Interviewer: What is the target, and where is the site?

Designer: It is a CARD domain-containing protein from the fish group Percomorphaceae. The site is mostly helical, with a short stretch of loop, and mixes charged and nonpolar side chains.

Interviewer: The target sequence is: TSEEDRPIRRLRVSLVDELEEQIDSLLEVLVTQEVFTRDDREDVLGHPGCRGRVRKVLDILECKGEEAAQLFLSIKSHHQVSNERCSIF

The starting binder, a nanobody, is: EVQLVESGGGLVQPGRSLTLSCAASGFISSNTIMGWYRQAPGKQRELVAAIKGVRIFYADSVKGRFTISRDNAKNSIYLQMNSLRPEDTALYYCARLRFTGMHTDRVWGQGTQVTVSS

Structure prediction before any mutation:
Amino acid sequence: TSEEDRPIRRLRVSLVDELEEQIDSLLEVLVTQEVFTRDDREDVLGHPGCRGRVRKVLDILECKGEEAAQLFLSIKSHHQVSNERCSIF
Amino acid sequence: EVQLVESGGGLVQPGRSLTLSCAASGFISSNTIMGWYRQAPGKQRELVAAIKGVRIFYADSVKGRFTISRDNAKNSIYLQMNSLRPEDTALYYCARLRFTGMHTDRVWGQGTQVTVSS
Repeated sequence: TSEEDRPIRRLRVSLVDELEEQIDSLLEVLVTQEVFTRDDREDVLGHPGCRGRVRKVLDILECKGEEAAQLFLSIKSHHQVSNERCSIF
Repeated sequence: EVQLVESGGGLVQPGRSLTLSCAASGFISSNTIMGWYRQAPGKQRELVAAIKGVRIFYADSVKGRFTISRDNAKNSIYLQMNSLRPEDTALYYCARLRFTGMHTDRVWGQGTQVTVSS
């Protein structure tokens, strides 16, 4: 399909801004929901900075394909920000 | 390896209902991601509905008319299709999804034809 059928690619800039503070808690949900593997989690957490972690999450979703992207967007839309915030360290 | 067998397709008039079934051979759990897809002639296969635990997704075109469900005791998922329209005509596939590092692994059934016509 074309890149226009790839919502992660279209929404990338806004998603980085939207998810920066909540990315670590969202990552845990993605692993629990088996959208991401444990290796995926390690890859994301290896990036310094919260915006870099969001970018890595989005890169991984694009590689997995449309079903992962749709499930991610569903999870994101129902995700509530918790006391747990993205750690720079 | 999981094998999936769909059933319940057929020819129906607009406005009528059908229930599709997908029996899995091999273990599936409530946390297994299962879905229904459809492919109309000349179109790409599209996701219709998916279920994982309590989380359910529906495509906009079927929301409110179709219901996906799971029966763990029968190792099966279902798609209740109400208020059927001619544009719902397609070959319907059951799938098990597993997300991997580079892409989604899908195990497909053989498909069951649904035709909605006067």

How should we read the results?

Designer: All structures and binding effects here are inferred by computation, not observed. Numbering is sequential along each chain, without an antibody scheme. Residues belong to the binder unless marked as the target's.

Interviewer: The start has no reliable pose, so Phe99 in CDR3 has no assignable contacts. What is the expected effect of F99V?

Designer: It is expected to diminish binding, so the start remains the running best. This mutant also lacks a reliable pose, leaving no contacts to explain the drop.

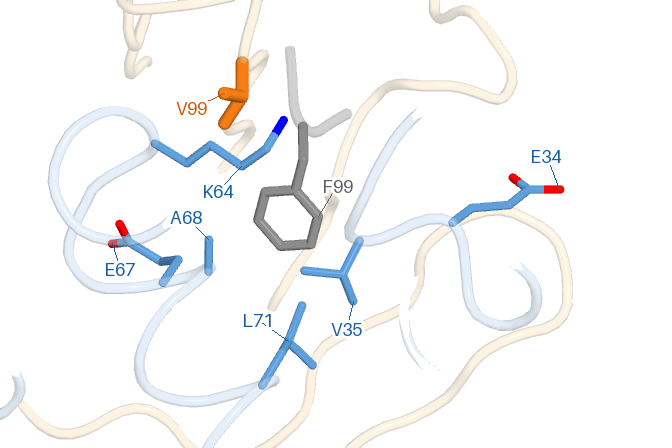
F99V near target Val35, Lys64 and Leu71, with the old side chain gray, the new one orange and target residues blue. These views use one predicted model apiece and draw its polar contacts as dashes; the discussion ignores those that don't recur across predictions.

Interviewer: Gly101 in CDR3 likewise has no known partners. Would G101R hurt binding?

Designer: No, it is predicted to help greatly, and becomes the running best. The binder now has a credible pose, with Arg101 against target Asp39 and salt-bridged to target Asp43. A long, positive side chain probably anchors the loop on this acidic patch.

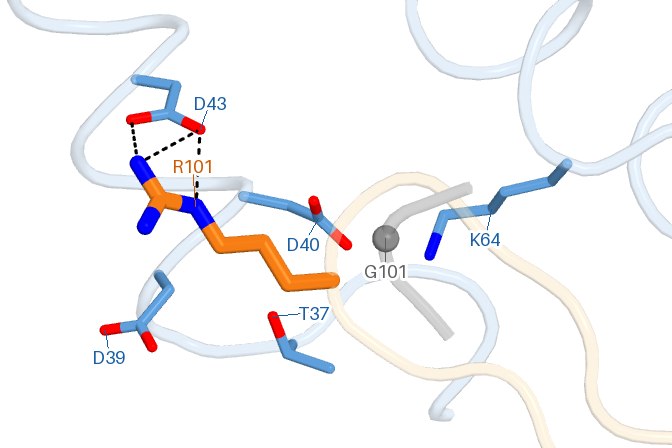
G101R with target Asp39, Asp40 and Asp43.

Interviewer: His103 in CDR3 only grazes target Cys63 and Lys64. Is H103S an improvement over the running best?

Designer: No, it is predicted to be on par, and is not kept. Serine grazes the same residues, suggesting the histidine ring adds little.

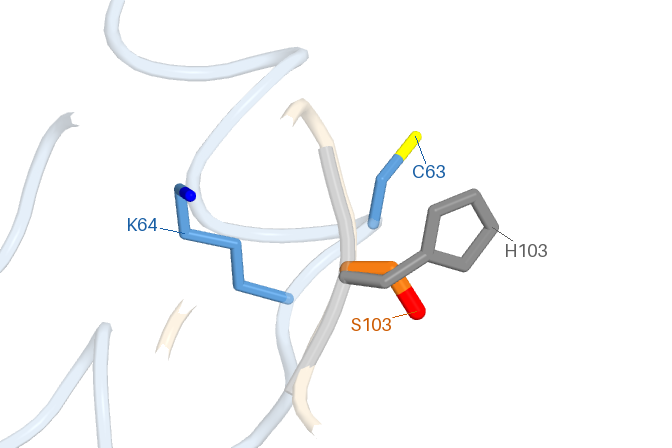
H103S beside target Cys63 and Lys64.

Interviewer: Thr104 in CDR3 hydrogen-bonds to the backbone of target Lys64. What should T104V do?

Designer: It is expected to enhance binding, and is carried forward. Valine gives up the bond and rests against target Lys64, which Phe99 now contacts too. Exchanging a hydroxyl for a methyl may suit the lysine's hydrocarbon stem.

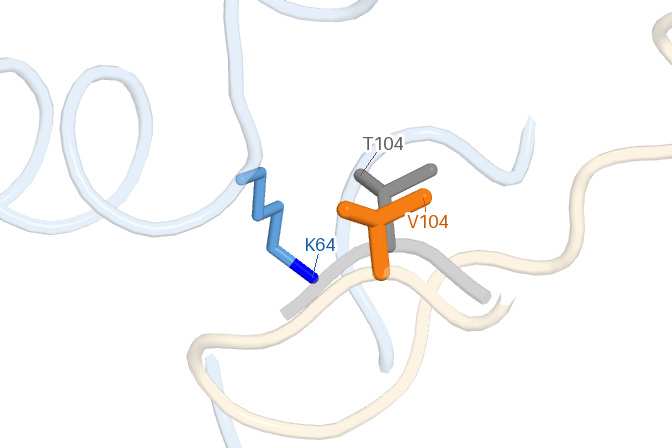
T104V beside target Lys64.

Interviewer: Phe57 in CDR2 lies against target Gln70. Would F57I hurt?

Designer: No, the prediction shows no real effect, and Phe57 stays. Isoleucine keeps that contact, so an aromatic ring seems dispensable here.

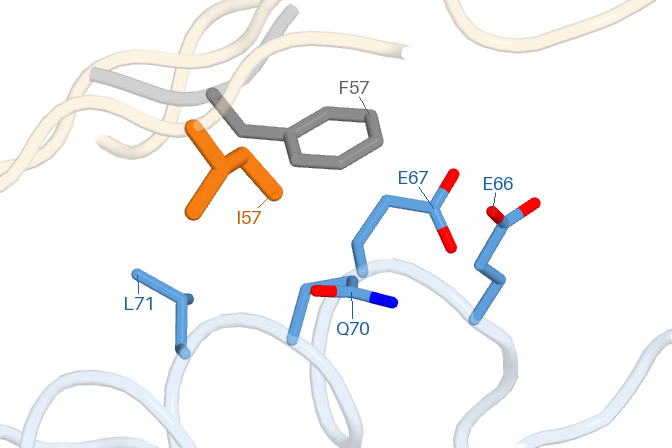
F57I near target Gln70 and Leu71.

Interviewer: Is F57A, which trims that same neighbor of target Gln70 to a methyl, an improvement?

Designer: No, it is a large predicted step backward. Alanine contacts target Gln70 and Leu71, but Arg55 loses its contact with target Leu71 and its hydrogen bond to target Ser74. Bulk at position 57 may help hold the rest of CDR2 in place.

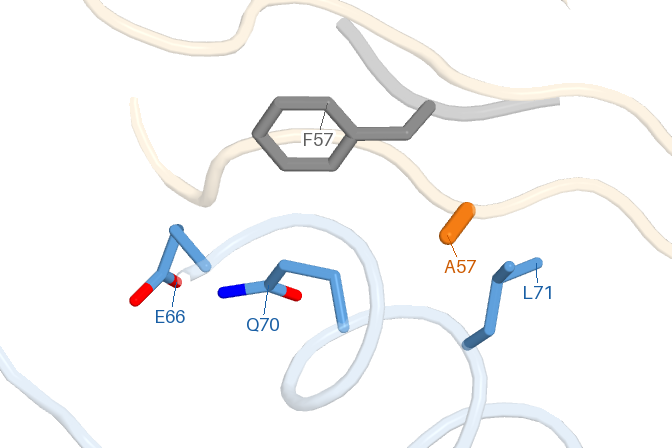
F57A with target Glu66, Gln70 and Leu71.

Interviewer: Ile33 in CDR1 just brushes target Leu71, while Arg101 contacts target Asp39 and pairs with target Asp43. What is expected from I33F with R101Q?

Designer: Diminished binding is expected. Phe33 packs against target Leu71, and Gln101 keeps both partners, but with a hydrogen bond replacing the salt bridge. Framework Leu47 leaves target Glu66, and Arg55 loses its bond to target Ser74. The missing charge is a plausible cause, though neither substitution is isolated.

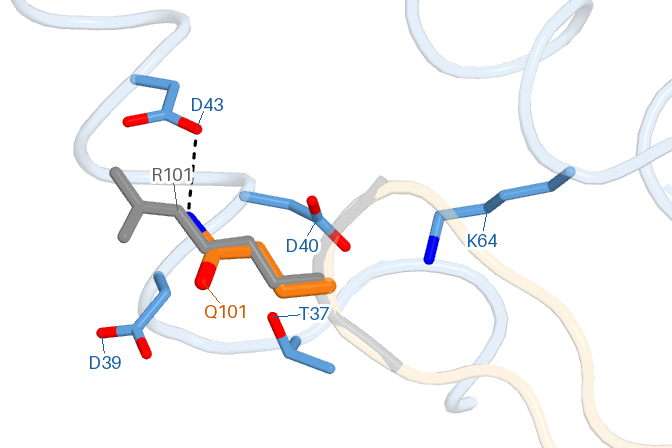
R101Q with target Asp39, Asp40 and Asp43.

Interviewer: In CDR3, Thr100 hydrogen-bonds through its backbone to target Lys64. Met102 does likewise to target Asp40 and nestles against target Ile60 and Cys63. Would T100R with M102H hurt?

Designer: Yes, the pair is predicted to hurt badly. Arg100 keeps its backbone bond, but His102 merely skims target Cys63 and Lys64. Leu47, Lys52 and Arg55 lose interactions with target Glu66, Gln33 and Leu71, respectively, although Arg55 reaches target Gln33 and Arg101 gains a salt bridge to target Asp39. Polar histidine probably fits poorly where flexible methionine sits, but Arg100 may share the blame.

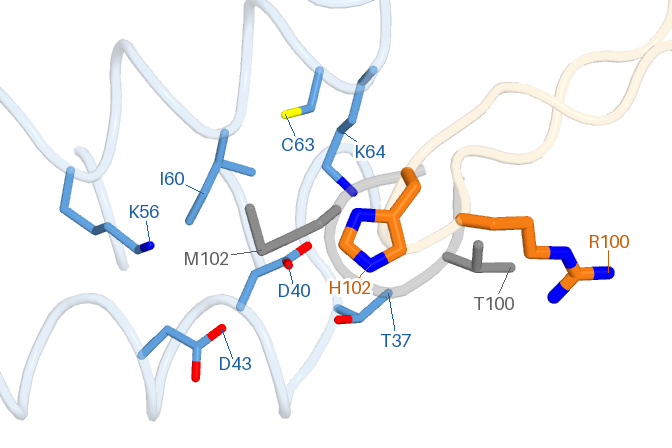
T100R and M102H near target Asp40, Ile60, Cys63 and Lys64.

Interviewer: Arg101 engages target Asp39 and Asp43, and Val104 leans on target Lys64. Is R101G with V104Y an improvement?

Designer: No, it is computed to be far worse, and the binder can no longer be placed reliably. That fits the earlier importance of Arg101, though the tyrosine's own effect is unknown.

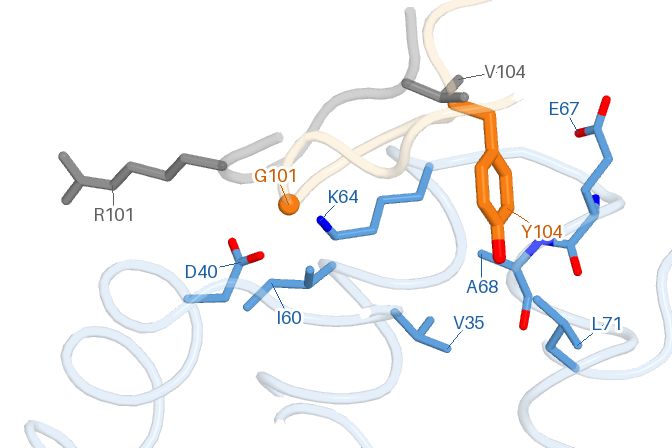
R101G and V104Y laid onto the earlier design's pose, near target Asp40, Lys64 and Glu67.

Interviewer: Phe99 sits among target Val35, Lys64, Glu67, Ala68 and Leu71. What should F99Y do?

Designer: It is expected to diminish binding sharply. Tyrosine adds a hydrogen bond to the backbone of target Ala68 but loses contact with target Glu67. Fitting a hydroxyl into this largely nonpolar pocket may cost more than the bond returns.

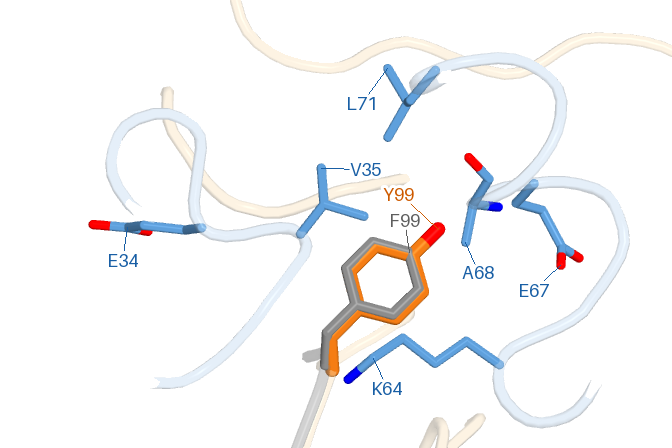
F99Y among target Val35, Lys64, Glu67, Ala68 and Leu71.

Interviewer: Back to Phe57, resting on target Gln70. Would F57M hurt?

Designer: Yes, it is predicted to hurt. Methionine reaches target Gln70 and Leu71, but Leu47 comes away from target Glu66. A flexible chain may brace this region less well than phenylalanine or branched isoleucine.

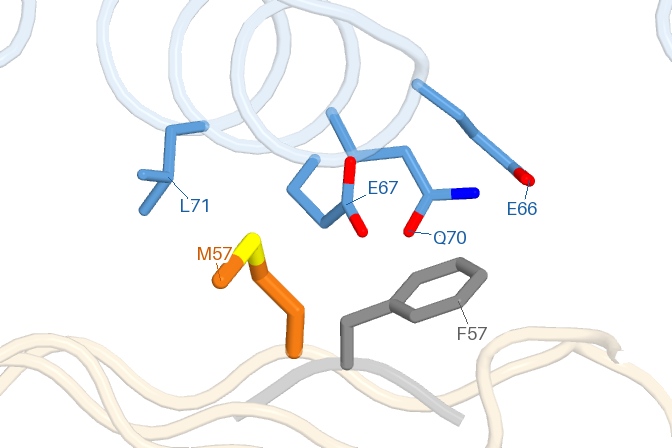
F57M near target Glu66, Gln70 and Leu71.

Interviewer: Leu97 in CDR3 lies against target Glu67. Does L97H improve on the running best?

Designer: No, it is a predicted step backward. Histidine keeps that contact and adds a hydrogen bond, and Lys52 gains one to target Gln33. However, Phe99 loses target Glu67 and Leu71, and that disturbed packing may outweigh the new bonds.

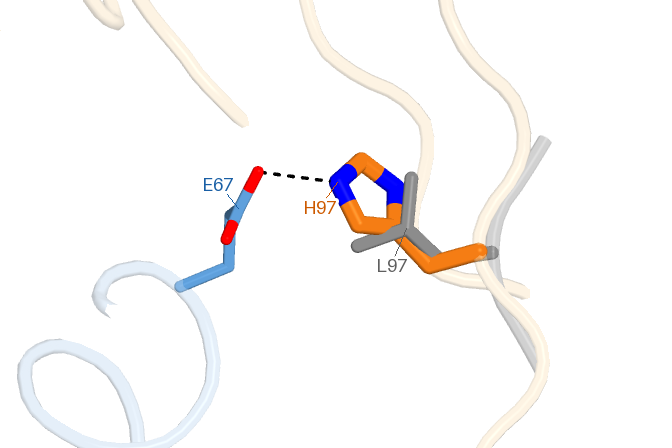
L97H beside target Glu67.

Interviewer: Ile33 still hardly reaches target Leu71. What is the expected effect of I33L?

Designer: It is expected to enhance binding, giving a new running best. Leu33 settles against target Leu71, and Lys52 gains a salt bridge to target Glu34. Moving the branch point outward probably improves the nonpolar fit without adding bulk.

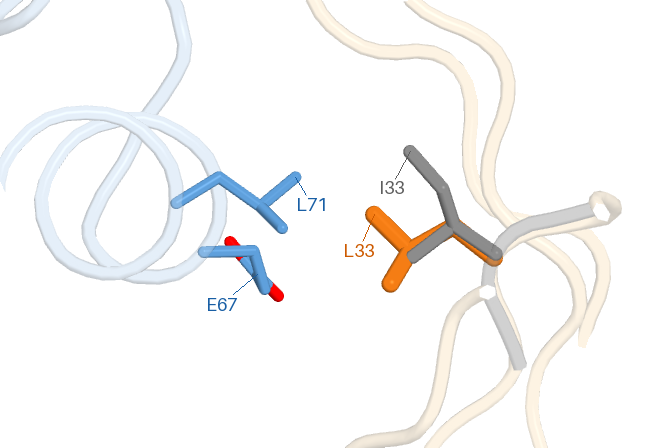
I33L with target Glu67 and Leu71.

Interviewer: Thr100 has its backbone hydrogen bond to target Lys64. Would T100I hurt?

Designer: No, little effect is predicted, and Thr100 stays. The bond survives, presumably because it needs no particular side chain. Lys52 loses its salt bridge to target Glu34 at no evident cost.

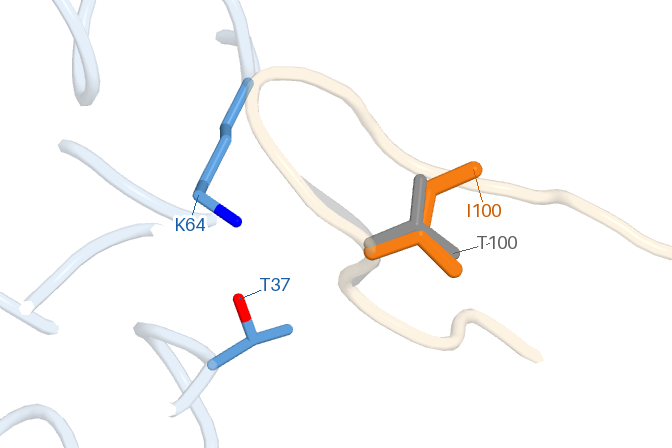
T100I near target Thr37 and Lys64.

Interviewer: With Leu33 present, Phe99 still contacts target Val35, Lys64, Glu67, Ala68 and Leu71. Is F99Y an improvement in this setting?

Designer: No, it is modelled as a step backward. Tyrosine again bonds to the backbone of target Ala68, but loses target Glu67 and Leu71, and the Lys52 salt bridge disappears. The hydroxyl seems to spoil the ring's seating.

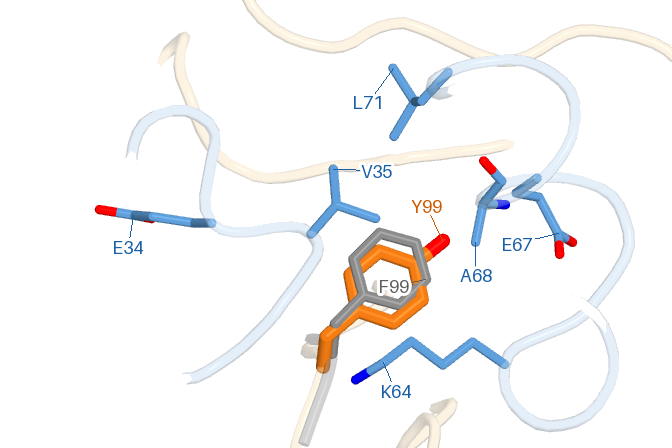
F99Y with target Glu34, Glu67, Ala68 and Leu71.

Interviewer: His103 skims target Cys63 and Lys64, and Arg106 in CDR3 forms a salt bridge with target Glu67. What should H103S with R106K do?

Designer: The pair is expected to enhance binding, and both are carried forward. Each keeps its predecessor's contacts. Phe57 gains target Leu71 and Ser74, while Lys52 loses its salt bridge and Val104 leaves target Lys64. H103S alone is neutral in an earlier design, so the shorter lysine may be reseating the binder, but no mutant isolates it.

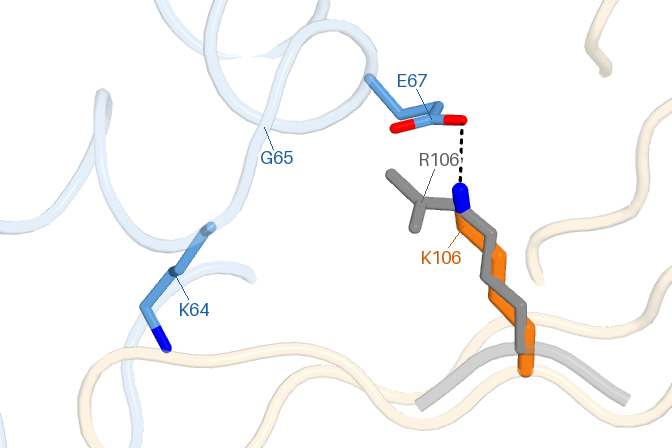
R106K near target Lys64, Gly65 and Glu67.

Interviewer: Leu97 remains against target Glu67. Would L97Y hurt?

Designer: Yes, weaker binding is predicted. Tyrosine keeps the contact and adds a hydrogen bond, and Lys52 gains packing against target Gln33. Yet Leu33, Tyr37 and Leu47 lose packing with target Leu71, Glu67 and Glu66, respectively. As with histidine, a polar ring here seems to dislodge other contacts.

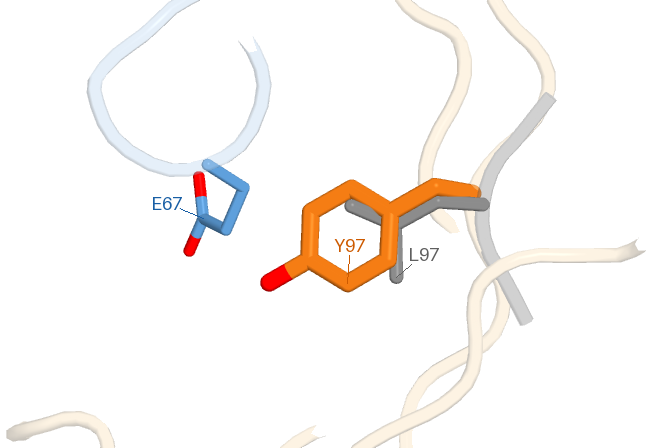
L97Y beside target Glu67.

Interviewer: Ser103 makes only glancing contact with target Cys63 and Lys64. Is S103G an improvement?

Designer: No, it is a predicted setback. Those light contacts persist, but Lys52 shifts, packing against target Gln33 and Glu34 and salt-bridging the latter. It loses target Leu71 and its bond to the backbone of target Gln33, while Leu47 loses target Glu66. Glycine may make CDR3 too flexible.

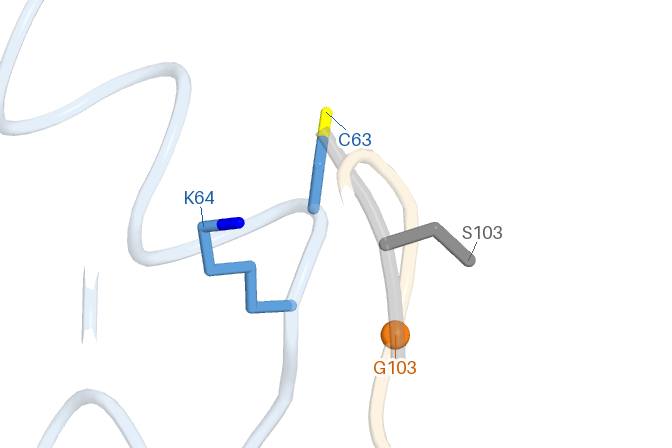
S103G beside target Cys63 and Lys64.

Interviewer: Phe57 now touches target Gln70, Leu71 and Ser74. What is the expected effect of F57I here?

Designer: Essentially none is expected, and the running best stands. Isoleucine loses target Ser74 but keeps the other contacts, which apparently suffice.

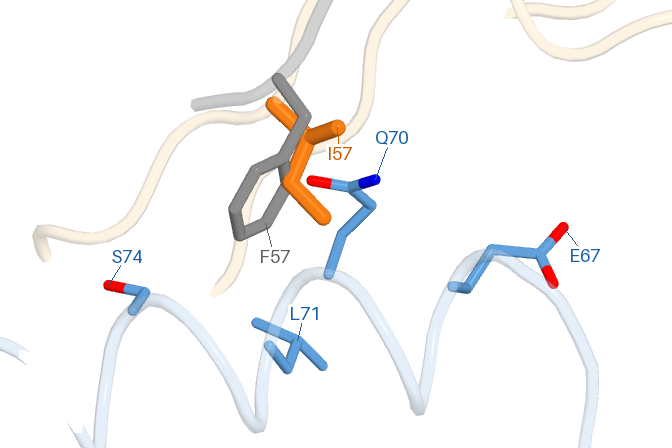
F57I near target Gln70, Leu71 and Ser74.

Interviewer: Which design is best overall?

Designer: The one carrying I33L, G101R, H103S, T104V and R106K. Its interface is modelled with confidence, and it is predicted to bind far better than the start. Its sequence is: EVQLVESGGGLVQPGRSLTLSCAASGFISSNTLMGWYRQAPGKQRELVAAIKGVRIFYADSVKGRFTISRDNAKNSIYLQMNSLRPEDTALYYCARLRFTRMSVDKVWGQGTQVTVSS

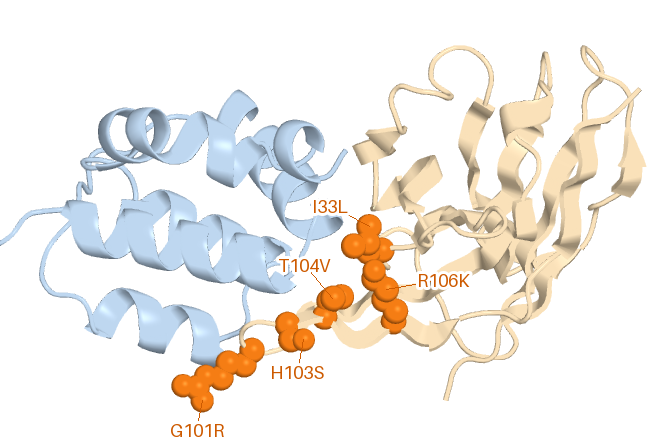
The whole final complex, with the target pale blue, the binder pale orange and side chains that differ from the start as orange spheres.

Interviewer: What does this target want from a binder?

Designer: The predictions favor a CDR3 combining charge with nonpolar fit: positive Arg101 at target Asp39 and Asp43, Phe99 in the pocket around target Val35 and Ala68, and probably Met102 against target Ile60 and Cys63. Around target Glu67, they favor nonpolar Leu97, with Lys106 and framework Tyr37 supplying the polar bonds. Valine is preferred to threonine at 104.

Along target Gln70, Leu71 and Ser74, they favor leucine at 33 and phenylalanine or isoleucine at 57, supported by Lys52 and Arg55. They disfavor glycine at 101 or 103, valine or tyrosine at 99, polar rings at 97, and alanine or methionine at 57. At both 97 and 99, they favor preserving the packing over adding a hydrogen bond.